# Side-chain swaps in a minibinder against an Rsd/AlgQ anti-sigma factor

The target is an Rsd/AlgQ family anti-sigma factor from Pseudomonadota. Its site is a helical surface that mixes acidic and nonpolar side chains.

Target sequence: MPHRDPQQQFNAVEELLTRWLKERRELLGKYTEIAVGMDGMLDQEALDLRQRALCQQLVDYVSSGHFEVYLELFEEAESFADGSNVVAAKLMPAIVDTTEIIMAYEEKYTSQDSDKAKVKRDLSSLGEVLESRFLLEDRLIAGLHNSHRRQQS

Starting 90-residue minibinder: MSLEERIEELYEEAEEVAEEYDDPEEIVEVAYEILAEFLKKHVDDERLESRLRLMKHGFRRIAARHKGDDPRELLEKFFRGGFMFILLAA

All structures and binding outcomes here are computed predictions, not measurements. Each variant is built on and compared with the best design so far, called the template.

At the start, binder helix 3 sets Leu54, Met55, Phe59 and Ile62 around the target's Phe67, while its arginines pair with target carboxylates. Helix 4 adds nonpolar contacts through Met84, Phe85 and Leu88.

## F59M and L88Y

Here is what F59M and L88Y do to the binder: they lower its predicted affinity. On helix 3, Phe59 rests against the target's Phe67, whereas the flexible Met59 finds no lasting partner. On helix 4, Tyr88 keeps the leucine's contact with the target's Met92 and also reaches Pro93 and Val96. The lost ring contact may outweigh that gain, though the swaps are not separated.

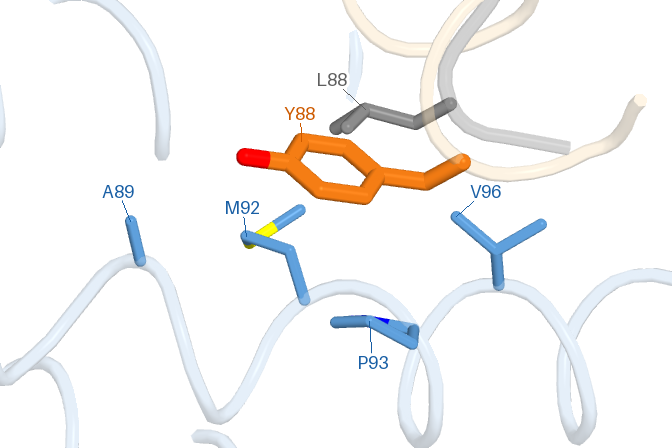
L88Y beside the target's Ala89, Met92, Pro93 and Val96, with the old side chain gray, the new one orange and target residues blue. These views use one predicted model apiece and draw its polar contacts as dashes; the text follows the consensus of the predictions, so the two can differ.

## F85L

With F85L, the binder's predicted affinity falls. Leu85, on helix 4, still meets the target's His66, Phe67 and Val96 but no longer reaches Thr99, and binder Arg61 loses its hydrogen bond to the target's Ser64. Leucine may fit this patch less well, although the contacts do not establish why.

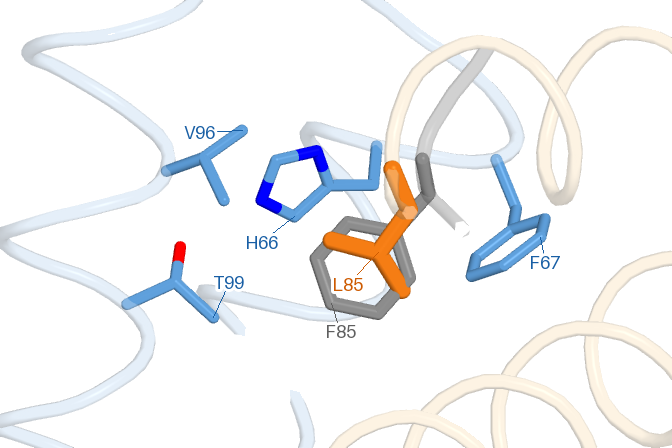
F85L with the target's His66, Phe67, Val96 and Thr99.

## L54H

The swap under evaluation is L54H, and the result is a tighter predicted binder than the template. Leu54, on helix 3, lies against the target's Val62, Ser63, Phe67 and Met103. With histidine the pose shifts, and the ring hydrogen-bonds to the target's Glu100 and Glu107 while staying against Met103. Histidine probably suits this spot because it offers both polar nitrogens and a flat face for packing.

In the new pose, binder Ser50 hydrogen-bonds to the target's Glu100, and binder Arg51 moves its salt bridge from Glu100 to Asp97. This variant becomes the template.

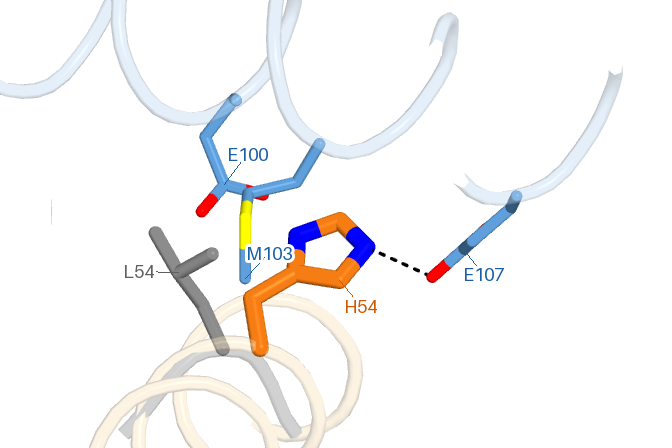
L54H with the target's Glu100, Met103 and Glu107, the old binder laid onto the new pose.

## H54L and F59L

With H54L and F59L in place, the binder is predicted to underperform the template by a wide margin. Leu54 cannot hydrogen-bond to the target's Glu100 and Glu107, and it returns to its earlier contacts as the pose shifts. Leu59 has no stable hold on the target's Phe67. Undoing the histidine likely explains part of the drop, and losing the ring may add to it.

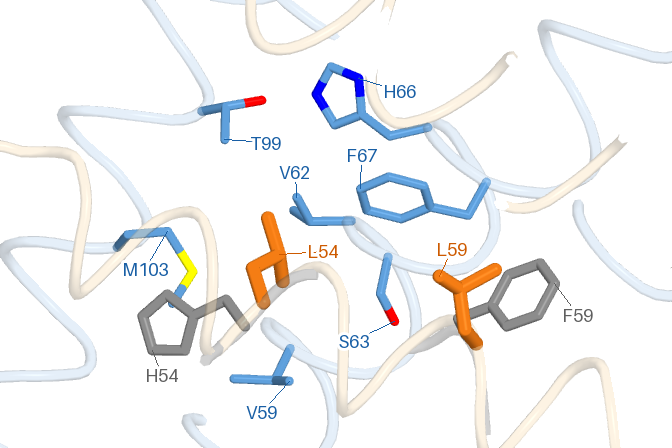
H54L and F59L with the target's Val59, Val62, Ser63, His66, Phe67, Thr99 and Met103, the old binder laid onto the new pose.

## R47K and H57F

Carrying R47K and H57F, the binder underperforms the template in predicted binding. Position 47 on helix 3 only grazes the target with either side chain. Phe57 keeps the histidine's contacts with the target's Val59 and Met103 but cannot hydrogen-bond to Glu106, and binder His54 loses its bond to the target's Glu107. The weakened polar network is the likelier cause.

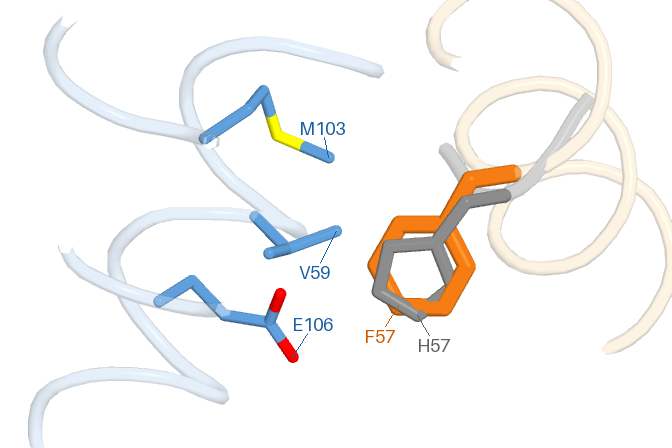
H57F with the target's Val59, Met103 and Glu106.

## E76L

Here is what E76L does: it leaves predicted affinity about the same. Neither glutamate nor leucine at this helix 4 position makes a persistent contact with the target, which probably explains the indifference. The template keeps Glu76.

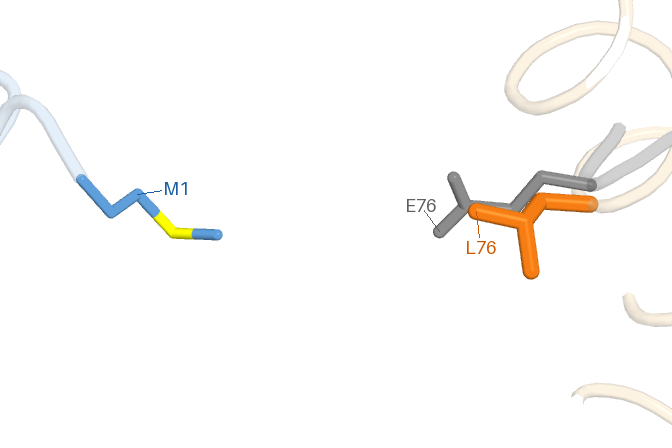
E76L with the target's Met1.

## S50R and F59L

With S50R and F59L, predicted affinity falls. On helix 3, Arg50 replaces the serine's hydrogen bond to the target's Glu100 with a salt bridge, and Leu59 this time keeps contact with the target's Phe67. Elsewhere, binder Met84 leaves the target's Leu71. Poorer packing may outweigh the new charge pair, but either swap could be responsible.

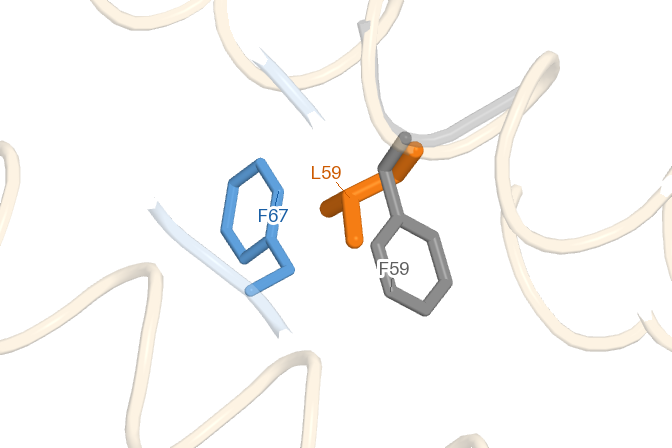
F59L with the target's Phe67.

## R61E and K77R

The pair under evaluation is R61E and K77R, and it gives a looser predicted binder than the template. Arg61, on helix 3, forms a salt bridge with the target's Asp60. Glu61 hydrogen-bonds to the target's Gln56 but puts a negative charge near Asp60, a plausible source of repulsion. On helix 4, Arg77 trades the lysine's salt bridge with the target's Glu68 for contact with Phe67 and a hydrogen bond to its backbone.

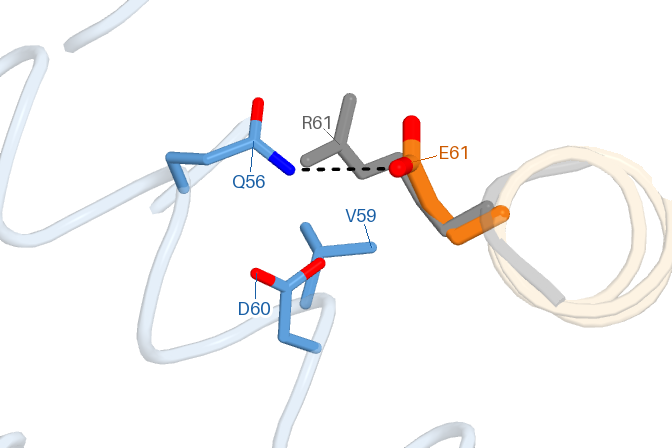
R61E with the target's Gln56, Val59 and Asp60.

## R53Y and F59Q

With R53Y and F59Q in place, the binder falls far short of the template in predicted affinity. On helix 3, Tyr53 turns a salt bridge with the target's Glu107 into a hydrogen bond and packing, and Gln59 sets a polar amide against the target's Phe67. Binder His54 also loses its hydrogen bonds to the target's Glu100 and Glu107, which may account for much of the drop.

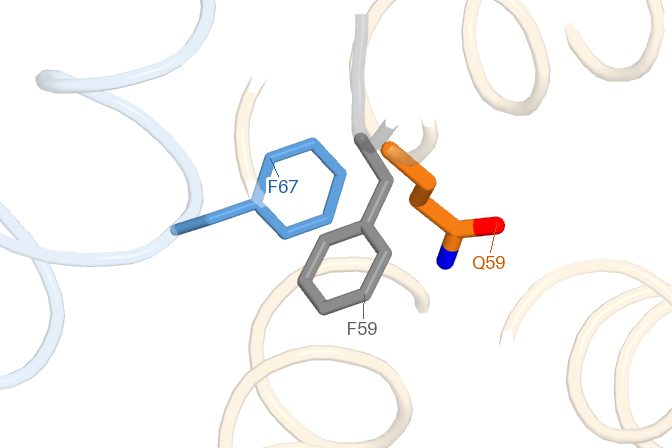
F59Q with the target's Phe67.

## F85I

Carrying F85I, the binder roughly matches the template in predicted binding. Ile85 keeps the target's His66 and Val96, gives up Thr99 and picks up Phe67, so a ring appears dispensable here. Leucine touched the same residues and fared worse, but in the earlier template; side-chain shape or the changed pose could explain the difference. Phe85 stays in the template.

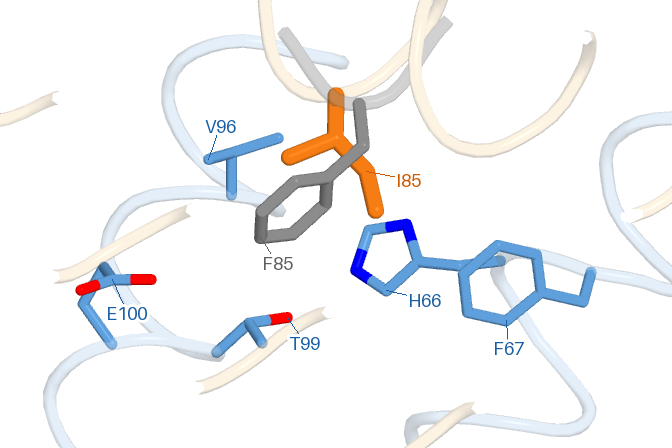
F85I with the target's His66, Phe67, Val96, Thr99 and Glu100.

## M55L and M84V

Here is what M55L and M84V do: they lower predicted affinity. Leu55, on helix 3, preserves the methionine's contact with the target's Phe67. On helix 4, Met84 spans the target's Leu71, Phe74 and Met92, while the shorter Val84 reaches only Met92. That lost reach is the more visible explanation.

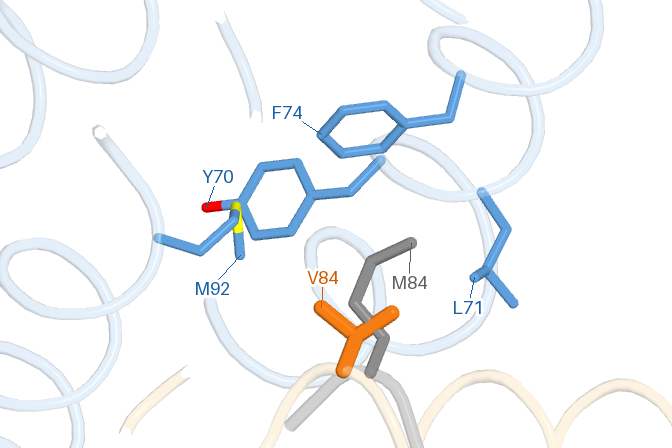
M84V with the target's Tyr70, Leu71, Phe74 and Met92.

## K77R and R80E

With K77R and R80E, predicted affinity stays about where it was. Arg77 again exchanges the target's Glu68 for Phe67. Glu80, also on helix 4, remains against the target's Leu71 but loses the arginine's salt bridge to Glu75. Both charge pairs seem expendable, unless the new contacts compensate. Neither swap is kept, but this result points to R61E as the likelier culprit in the earlier pairing with K77R.

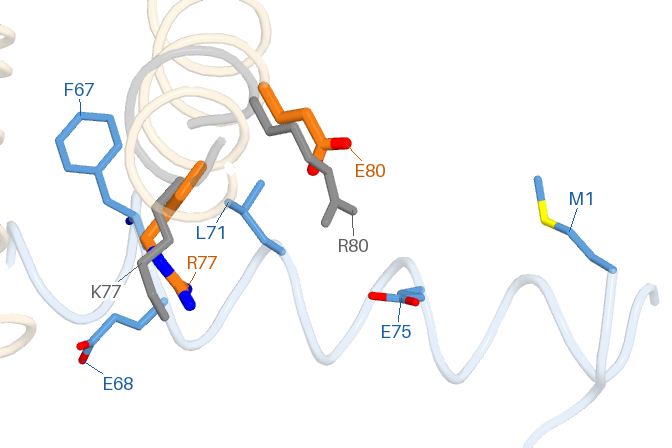
K77R and R80E with the target's Met1, Phe67, Glu68, Leu71 and Glu75.

## R51Y

The swap under evaluation is R51Y, and the result is a much looser predicted binder than the template. Arg51, on helix 3, pairs with the target's Asp97 and lies along Glu100. The uncharged Tyr51 meets Val96 instead, the pose shifts, and binder His54 loses its bond to the target's Glu107. The long, positive arginine seems to help position the helix over this acidic patch.

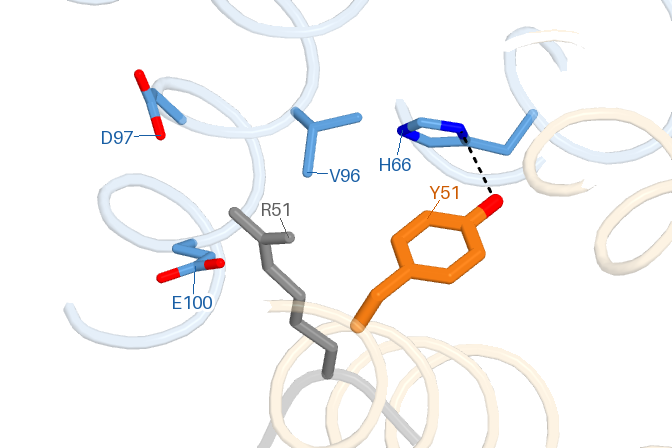
R51Y with the target's His66, Val96, Asp97 and Glu100.

## I62F and F78L

With I62F and F78L in place, the binder is predicted to outperform the template. On helix 3, Phe62 keeps the isoleucine's contacts with the target's Ser63, Ser64 and Phe67 and extends to Glu68. On helix 4, Leu78 settles against the target's Phe67, which Phe78 only brushes. Binder Arg65 also gains a hydrogen bond to the backbone of the target's Asp60, although binder Ser50 loses its bond to the target's Glu100.

One residue grows as the other shrinks, which may improve their joint fit around the target's Phe67. Both swaps enter the template.

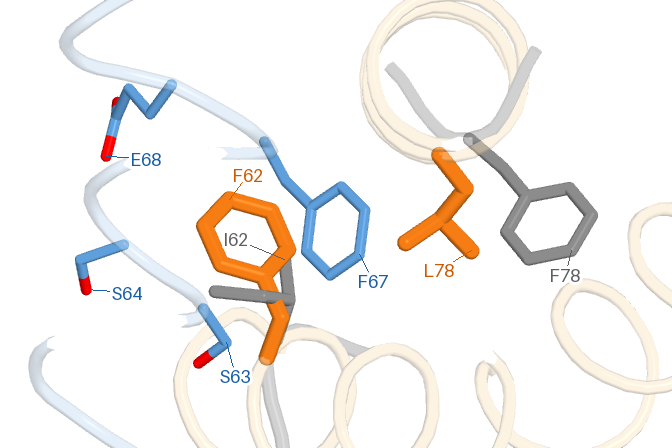
I62F and F78L with the target's Ser63, Ser64, Phe67 and Glu68.

## F62T and M84V

Carrying F62T and M84V, the binder is predicted to do far worse than the template. No reliable bound arrangement emerges, so the new contacts cannot be read. The swaps remove the ring that covers the target's Ser63, Ser64, Phe67 and Glu68, and the methionine that reaches its Leu71 and Met92. Shrinking side chains on both helices probably leaves too little nonpolar surface to hold the complex together.

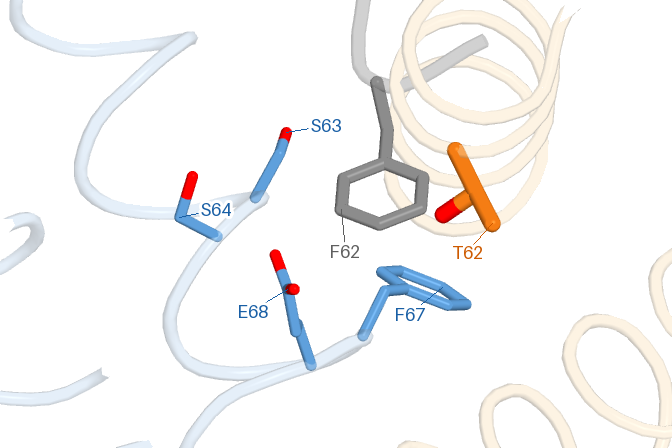
F62T with the target's Ser63, Ser64, Phe67 and Glu68.

## K77Y and F85Y

Here is what K77Y and F85Y do: they raise predicted affinity. Tyr77 gives up the salt bridge to the target's Glu68, lies against Phe67 and hydrogen-bonds to Glu72, while binder Leu78 loses touch with the target's Phe67. Tyr85 retains the target's His66, Val96 and Thr99 and adds a hydrogen bond to Glu100. Each tyrosine combines packing with a bond to a carboxylate, which plausibly explains the gain, though their shares are unknown. Both are kept.

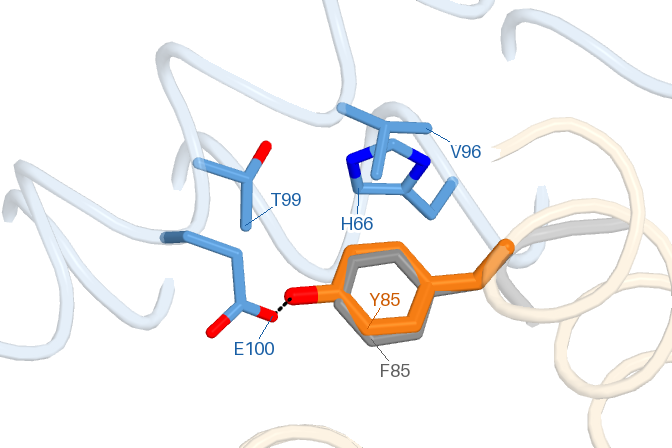
F85Y with the target's His66, Val96, Thr99 and Glu100.

## The resulting design

The best design carries L54H, I62F, K77Y, F78L and F85Y. It is predicted to bind far better than the start, with a confidently modelled interface.

Final sequence: MSLEERIEELYEEAEEVAEEYDDPEEIVEVAYEILAEFLKKHVDDERLESRLRHMKHGFRRFAARHKGDDPRELLEYLFRGGFMYILLAA

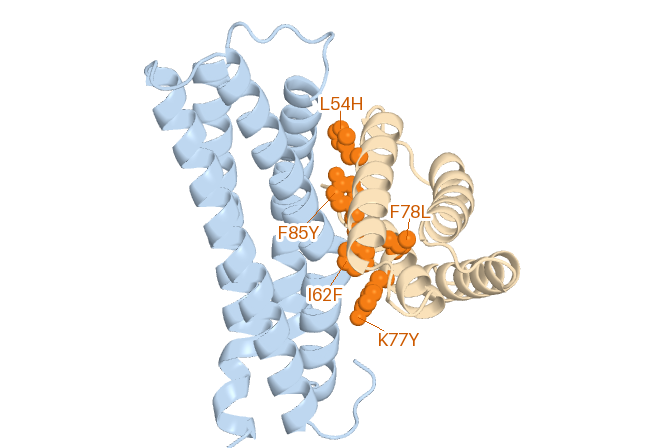
The whole final complex, with the target pale blue, the binder pale orange and side chains that differ from the start as orange spheres.

## What this target wants from a binder

The predictions favor generous packing around the target's Phe67, supplied by binder Phe59, Phe62 and Tyr77. Every variant replacing Phe59 fares worse, though each also carries another swap. At binder position 84, they favor a long nonpolar side chain that reaches the target's Leu71, Phe74 and Met92.

Where nonpolar surface meets carboxylates, they favor rings that can also hydrogen-bond. The clearest case is binder His54, against the target's Glu100, Met103 and Glu107. Binder His57 and the jointly introduced Tyr77 and Tyr85 follow the same pattern. Arginine is favored at binder positions 51, 53 and 61, near the target's Glu100, Glu107 and Asp60, with isolated evidence only for 51. Binder position 76 appears tolerant.

The predictions argue against a negative charge beside the target's Asp60, small side chains at binder positions 62 and 84, and swaps that disturb the hydrogen bonds of binder His54.